A binder for the HPF/RaiA family ribosome-associated protein of Xanthocytophaga faces a chemically mixed site, where a helix lies beside an N-terminal strand. Acidic, amide and basic side chains are interspersed with hydrocarbon ones, so a partner must cover nonpolar surface without leaving polar groups stranded. The binder here is a nanobody, and each mutant is made from, and compared with, the current lead. All structures and effects on binding are computed, and none has been measured.

Target sequence: MKIDIHMLNFEADDEFLNRIYNRIKSLNNYSELFTNAEVFLKKEQNSEEFNLEIRLHGRATDISANTQLGSFDDALESTYEKILNELKKRNK

Starting nanobody: DVQLQASGGGSVQAGGSLRLSCVASQNIDSFNIMGWYRQVPGSQRERVALIWDESTLYAGSVEGRFTISRDNAKNSIYLQMNNLKPEDSAVYYCRALNDGSYWGQGTQVTVSS

This is the structural model for those sequences.
Amino acid sequence: MKIDIHMLNFEADDEFLNRIYNRIKSLNNYSELFTNAEVFLKKEQNSEEFNLEIRLHGRATDISANTQLGSFDDALESTYEKILNELKKRNK
Amino acid sequence: DVQLQASGGGSVQAGGSLRLSCVASQNIDSFNIMGWYRQVPGSQRERVALIWDESTLYAGSVEGRFTISRDNAKNSIYLQMNNLKPEDSAVYYCRALNDGSYWGQGTQVTVSS
Repeated sequence: MKIDIHMLNFEADDEFLNRIYNRIKSLNNYSELFTNAEVFLKKEQNSEEFNLEIRLHGRATDISANTQLGSFDDALESTYEKILNELKKRNK
Repeated sequence: DVQLQASGGGSVQAGGSLRLSCVASQNIDSFNIMGWYRQVPGSQRERVALIWDESTLYAGSVEGRFTISRDNAKNSIYLQMNNLKPEDSAVYYCRALNDGSYWGQGTQVTVSS
């Protein structure tokens, strides 16, 4: 699966990029439906908030979620949980 | 026991080229991200280039001059360094990340003005 990570007004460190990669692989292992993923990281210039969006693209499943929170770590975990919960609903 | 072996460093004149190699002891498909870092004595290591899947990321100071690439069949990544400048002189390290974090031994690059 191809993973494209896009950063706006922010440059993530390698360990955070690696955590993103691990979370995306975990979602793909759960369903094995996806061909590519896009992750968008944006640091808001007018606040101390960070937006993280995950888009998963597959033949039968397109899923996305985003979260804006006070840290990228929290935004990643929240966005991951949103997508995981949606996958669980669709794979019943 | 992940082992990374970096090589290809040396001395060149400004404007010259070098190609660094990093060979992993295991299949590099098992890593999420691999990359090159460099360190000048008295400074912290700085990121030079990363590669994951078909994506790359470069430090601004090397973009357009350096190219990271990967060869899964040889369990290797490379750094092609063109138009070298004295400020590129450093010890270069390769790194691999998955559930763990692994560093290779450094290889010295020295660029003479």

Residues are numbered sequentially along each chain, without an antibody numbering scheme. At the outset, the nanobody's CDR1 lies against the target helix around Asn18 and Tyr21, while CDR2 spans the helix and the strand. Its framework residues Tyr37 and Arg47, together with Arg95 of CDR3, meet an acidic patch centred on the target's Asp14.

## D53E

With D53E in CDR2, predicted affinity increases. Asp53 hydrogen bonds to the target's Tyr21 and to the backbone of its Ile3, and also rests against Tyr21. The longer Glu53 keeps the charge and the packing but neither hydrogen bond, so the contacts do not explain the gain. This mutant becomes the current lead.

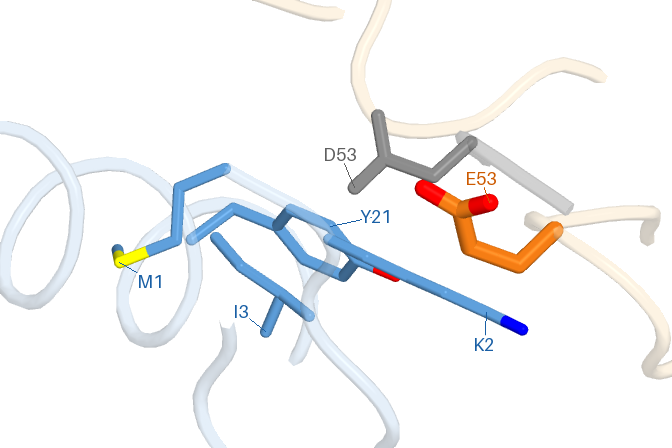
D53E, with the old side chain in gray, the new one in orange, and target residues Met1, Lys2, Ile3 and Tyr21 in blue. Here and below, any dashes link polar atoms that lie close in one sampled model; the text counts only contacts that most of the models share.

## Y58F

Y58F, also in CDR2, leaves predicted affinity essentially unchanged. Either ring only grazes the target's Glu11, which suggests that the tyrosine hydroxyl has little to do at this interface. The lead keeps Tyr58.

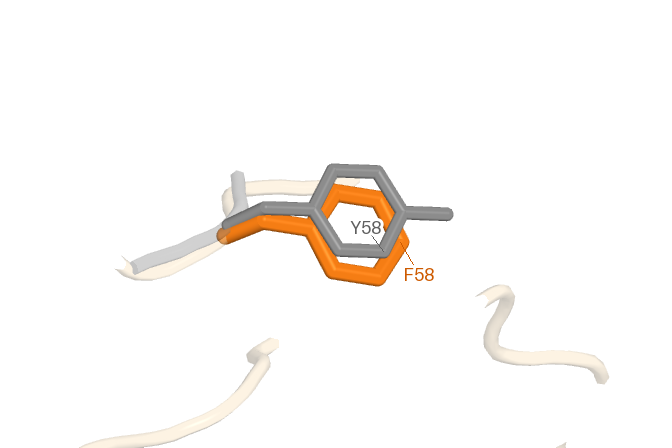
Y58F, with no target residue near enough to be drawn.

## D99E

Predicted affinity holds steady with D99E in CDR3. Asp99 makes only glancing contact with the target's Asn22, and an extra methylene finds the carboxylate no new partner. The mutation is not kept.

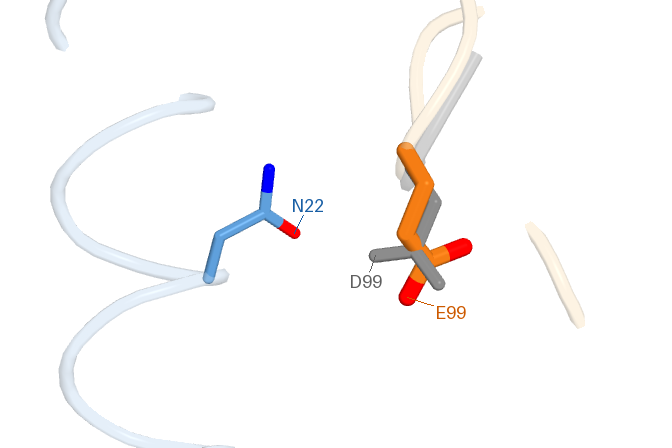
D99E beside target Asn22.

## N32R

When CDR1 receives N32R, predicted affinity decreases sharply. In the lead, Asn32 hydrogen bonds to the target's Asn18, Asn22 and Lys25 and lies against Tyr21. The mutant yields no reliable binding pose, so its contacts cannot be read. A bulky cation may be a poor substitute for an amide that accepts a hydrogen bond from lysine.

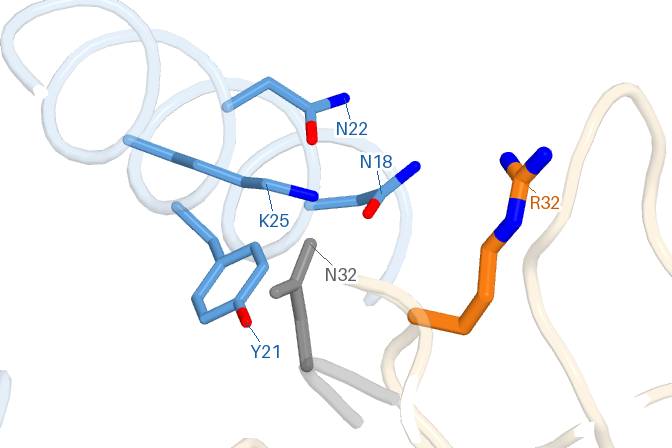
N32R with target Asn18, Tyr21, Asn22 and Lys25.

## N32K

N32K also decreases predicted affinity, though less severely. Lys32 gives up the hydrogen bonds of the asparagine and merely brushes the target's Asn18. Elsewhere, the binder's Arg47 gains a salt bridge to Asp14 and its Ser55 a hydrogen bond to the Ile3 backbone, but Ile33, Trp52 and Leu57 all lose packing. Both results suggest that a long, positive side chain is unwelcome near the target's Lys25, and Asn32 stays.

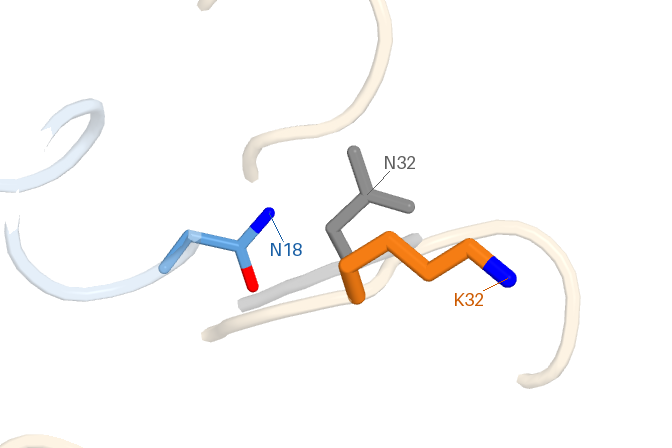
N32K near target Asn18, with the previous binder overlaid on the new pose.

## L97Q

For L97Q in CDR3, predicted affinity decreases. Leu97 lies across the target's Asp14, Glu15 and Asn18, whereas Gln97 retains only the Asn18 contact. Even polar residues have methylene groups to pack against, and leucine probably covers these better than an amide that finds no hydrogen bond. Leu97 remains.

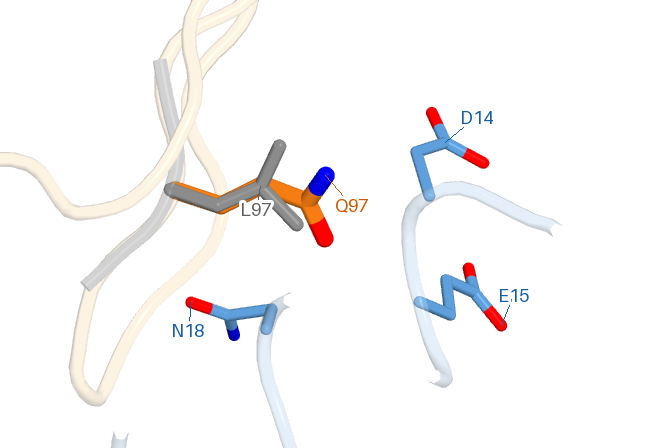
L97Q with target Asp14, Glu15 and Asn18.

## I33L

I33L in CDR1 brings a large increase in predicted affinity. Both isomers touch the target's Asp14 and Asn18, but leucine exchanges contact with Leu17 for contact with Tyr21. Around it, the binder's Glu53 gains a salt bridge to Lys25, Arg47 a salt bridge to Asp14, and Trp52 a hydrogen bond to Asn18. Asn32 loses its bond to Lys25, and some CDR2 packing on Met7 and Glu11 disappears. Moving the branch one carbon outward seems to let the surrounding residues seat differently on the helix. The lead now carries I33L/D53E.

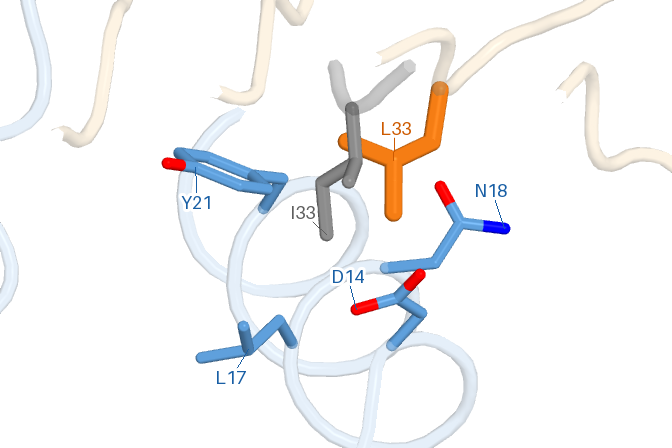
I33L with target Asp14, Leu17, Asn18 and Tyr21.

## W52T

Predicted affinity decreases with W52T in CDR2. Trp52 covers the target's Tyr21, Asn22 and Lys25 and hydrogen bonds to Asn18, while the small threonine reaches only Tyr21. The pose shifts, breaking the salt bridge from Glu53 to Lys25 and the CDR2 hydrogen bonds to the backbone of Met1 and Ile3. It also brings the binder's Glu54 near the like-charged Asp4 of the target. Asn32 and Leu33 recover earlier contacts, evidently without compensating. The ring appears to hold the loop in place, and it is retained.

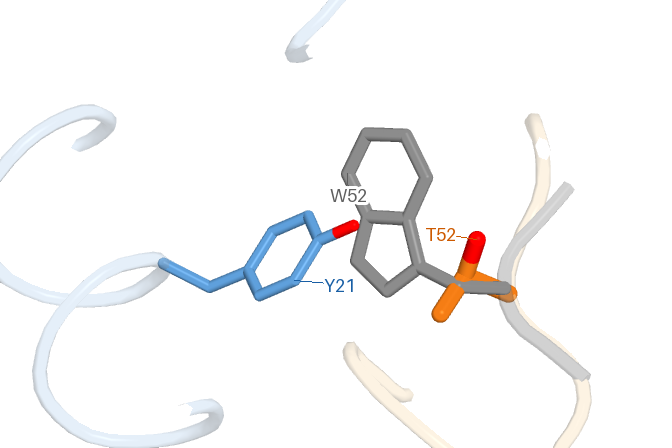
W52T at target Tyr21, with the previous binder overlaid on the new pose.

## E53D/S101D

The pair E53D/S101D, in CDR2 and CDR3, decreases predicted affinity substantially. Asp53 restores its hydrogen bonds to the target's Ile3 backbone and Tyr21 but forfeits the salt bridge to Lys25. The binder's Glu54 and Ser55 lose their backbone hydrogen bonds, although a few contacts form along the helix. Ser101 has no persistent partner, whereas Asp101 puts negative charge near the target's Glu15. Either mutation could be responsible, and neither is kept.

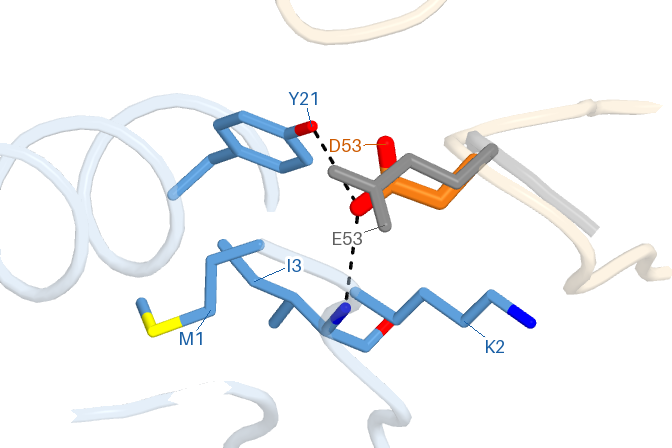
E53D with target Met1, Lys2, Ile3 and Tyr21, with the previous binder overlaid on the new pose.

## N32D

N32D has no clear effect on predicted affinity. In the current lead, Asn32 hydrogen bonds to the target's Asn22; Asp32 instead bonds to Asn18 and packs against it. A carboxylate of similar size apparently trades one amide partner for another at little cost. The lead is unchanged.

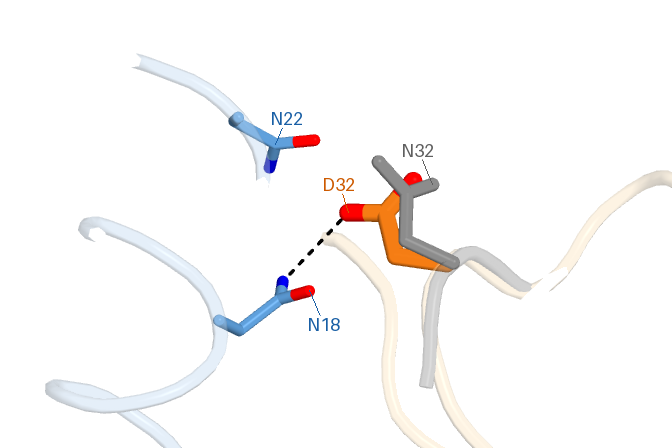
N32D between target Asn18 and Asn22.

## N32D/G100K

With N32D/G100K, predicted affinity stays about level. Asp32 again switches from the target's Asn22 to Asn18. Position 100 in CDR3 makes no lasting contact as either glycine or lysine, so the added charge seems to lie outside the interface. The pair is set aside.

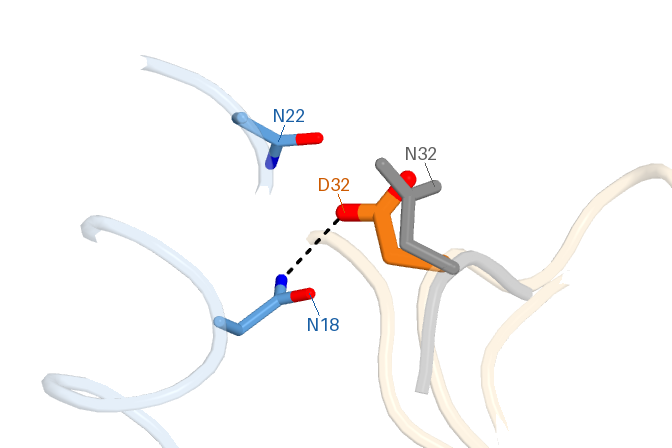
N32D from the double mutant, with target Asn18 and Asn22.

## L57I

L57I in CDR2 makes little difference to predicted affinity. Leu57 packs against the target's Met7, and isoleucine against Leu17 instead. The binder's Asn32 and Trp52 lose their hydrogen bonds to Asn22 and Asn18, respectively, without an evident penalty. One hydrophobic contact seems to replace another, and Leu57 is kept.

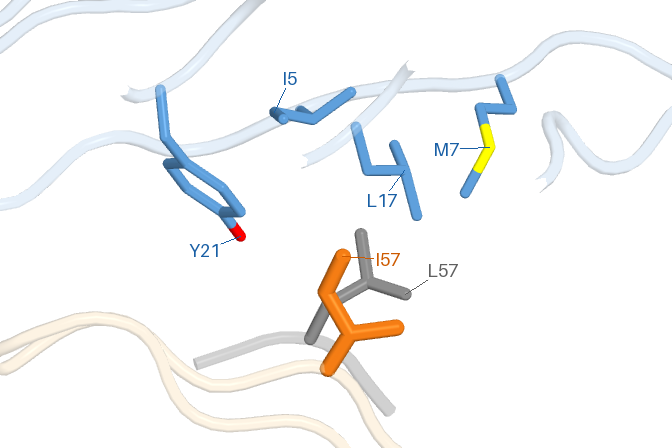
L57I among target Ile5, Met7, Leu17 and Tyr21.

## N32D/W52F

Predicted affinity increases for N32D/W52F. Phe52 preserves the packing of tryptophan on the target's Tyr21, Asn22 and Lys25 but cannot hydrogen bond to Asn18, which Asp32 now engages. Because N32D alone is neutral, the gain points to W52F, at least in the presence of Asp32. The smaller ring may fit the helix more comfortably while the aspartate satisfies the amide. Both mutations enter the current lead.

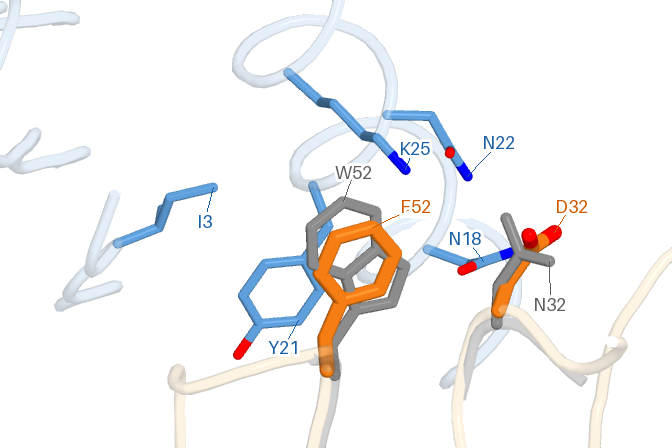
N32D/W52F with target Ile3, Asn18, Tyr21, Asn22 and Lys25.

## D32Q/S55F

Under D32Q/S55F, predicted affinity decreases markedly. Gln32 hydrogen bonds to the target's Asn18 and Asn22 and touches Tyr21. In CDR2, Ser55 bonds to the Ile3 backbone and nestles against Ile3 and Tyr21, whereas Phe55 lacks the hydroxyl and lies on Asp4 and Ile5. The binder's Leu33 loses its packing on Asn18 and Tyr21, and Phe52 trades Asn22 for Leu17, while Glu53 gains a bond to Tyr21. Crowding by the new ring is plausible, but the two mutations cannot be separated. The lead stands.

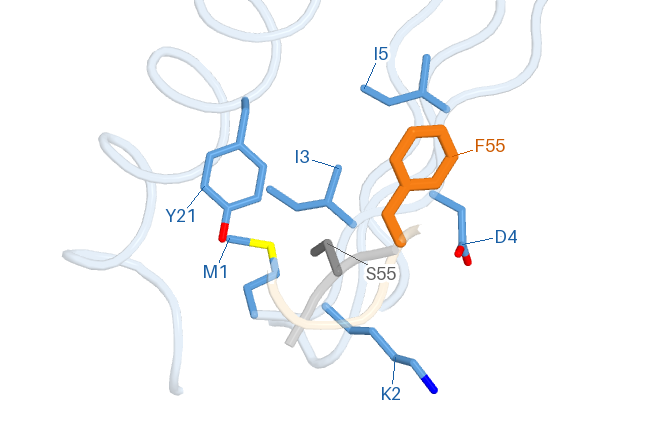
S55F with target Met1, Lys2, Ile3, Asp4, Ile5 and Tyr21.

## L50A/F52V

L50A/F52V, both in CDR2, produces a large decrease in predicted affinity. Leu50 only skims the target's Asp14 and Leu17, while Phe52 spans Tyr21, Asn22 and Lys25. With both shortened, no dependable pose emerges. Lost hydrophobic bulk is a likely cause, though the share of each mutation is unknown, and both are discarded.

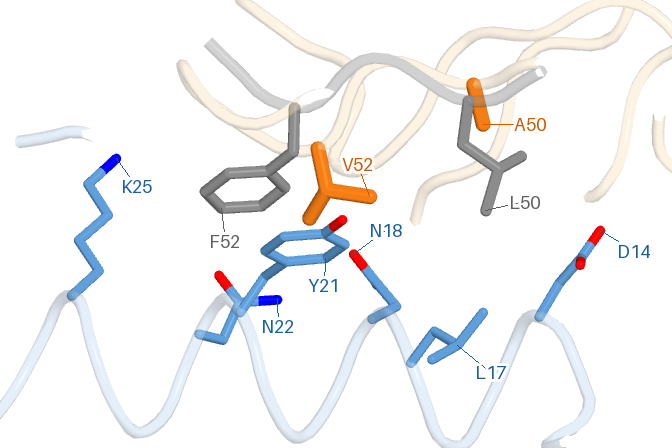
L50A/F52V placed on the earlier design's pose, with target Asp14, Leu17, Asn18, Tyr21, Asn22 and Lys25.

## F52L/E54L

Predicted affinity decreases steeply with F52L/E54L in CDR2. Leu52 reaches only the target's Tyr21, and the neighbouring Glu53 no longer packs on Lys25. Glu54 hydrogen bonds to the backbone of the target's Met1 and lies along Met1 and Lys2, but Leu54 scarcely meets Lys2. Contacts thin at both the helix and the strand, so this mutant alone cannot apportion the loss. It is not carried forward.

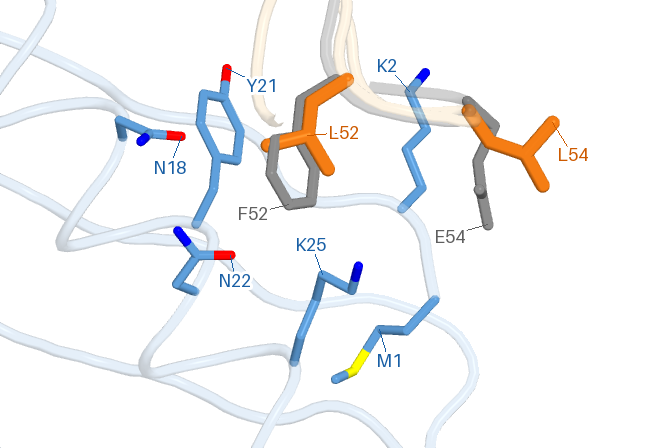
F52L/E54L with target Met1, Lys2, Asn18, Tyr21, Asn22 and Lys25.

## D32E/L97I

D32E/L97I leaves predicted affinity much as it is. Glu32 hydrogen bonds to the target's Asn22 as well as Asn18, while Ile97 keeps the leucine's contact with Asp14 but loses Asn18. Small effects may cancel, or both conservative changes may be tolerated. The fit of glutamate suggests that length alone does not explain the results with lysine and arginine at position 32. The lead stays the same.

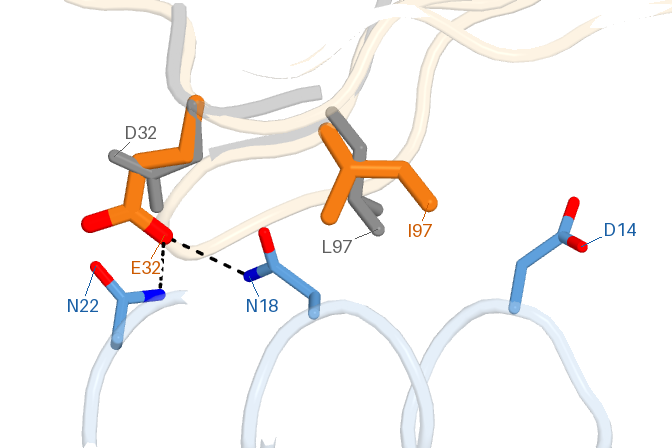
D32E/L97I with target Asp14, Asn18 and Asn22.

## F52I/E53D

With F52I/E53D, the decrease in predicted affinity is large. Ile52 touches only the target's Tyr21, and Asp53 abandons the Lys25 salt bridge to bond with and pack on that same tyrosine. The binder's Leu33 and Ser55 also lose packing. Neither mutation is isolated here, but both withdraw from Lys25, which may account for the result. Neither is adopted.

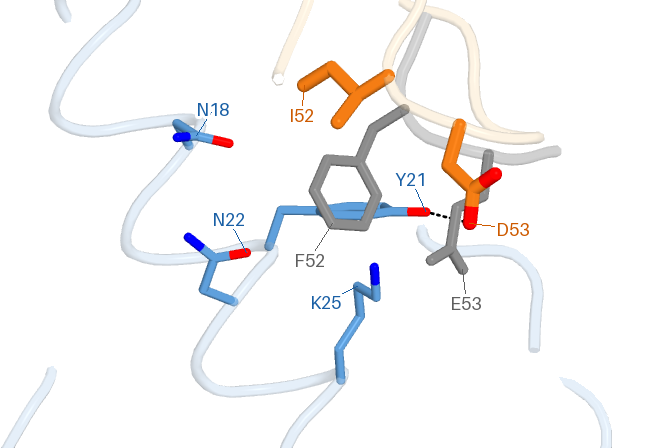
F52I/E53D with target Asn18, Tyr21, Asn22 and Lys25.

## F52L

On its own, F52L decreases predicted affinity considerably. Leu52 contacts the target's Tyr21 and Lys25 but misses Asn22, and the binder's Glu53 loses its packing on Lys25. This mutation could therefore suffice to explain the loss with F52L/E54L. Hydrophobicity alone appears insufficient at position 52, where a flat ring probably covers the helix better than a branched chain. Phe52 stays.

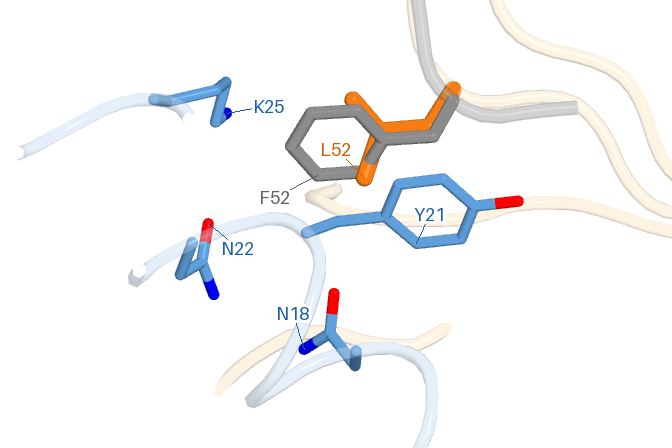
F52L with target Asn18, Tyr21, Asn22 and Lys25.

## What the target asks of a binder

The best design overall carries N32D/I33L/W52F/D53E. Its modelled interface is confident, and its predicted affinity is far higher than that of the starting nanobody.

Final nanobody: DVQLQASGGGSVQAGGSLRLSCVASQNIDSFDLMGWYRQVPGSQRERVALIFEESTLYAGSVEGRFTISRDNAKNSIYLQMNNLKPEDSAVYYCRALNDGSYWGQGTQVTVSS

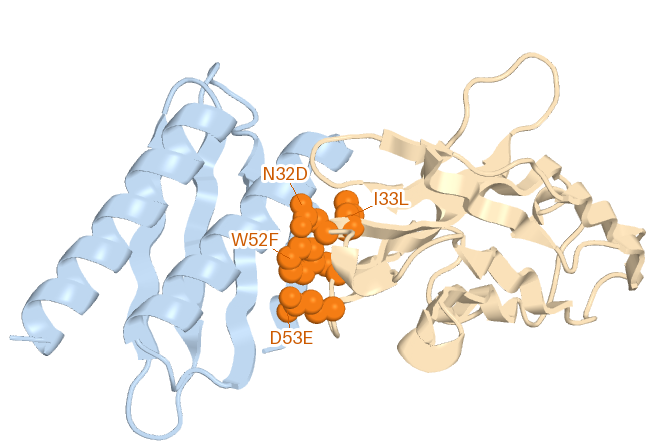
The final complex, with the target in pale blue, the binder in pale orange and the side chains that differ from the start as orange spheres.

The predictions favor a binder that covers the target helix from Asp14 to Lys25 with well-shaped nonpolar side chains. Binder position 52 calls for an aromatic ring across Tyr21, Asn22 and Lys25, with phenylalanine preferred when Asp32 is present. Position 33 favors leucine over isoleucine, and position 97 an aliphatic residue against Asp14.

Polar contacts surround this core. Glutamate at binder position 53 reaches the target's Lys25, and position 32 accommodates asparagine, aspartate and probably glutamate beside Asn18 and Asn22. Glu54 and Ser55 hydrogen bond to the target's N-terminal backbone, though neither is varied alone. Tyr37, Arg47 and Arg95 engage Asp14 in the final model, but their importance is untested. Binder positions 57, 58, 99 and 100 appear indifferent to the changes tried.

The predictions disfavor positive charge at binder position 32, small or aliphatic residues at 52, glutamine at 97 and shortening Glu53 to aspartate. With less certainty, because the evidence comes from double mutants, they also argue against a bulky ring at 55 and an added acid near the target's Glu15.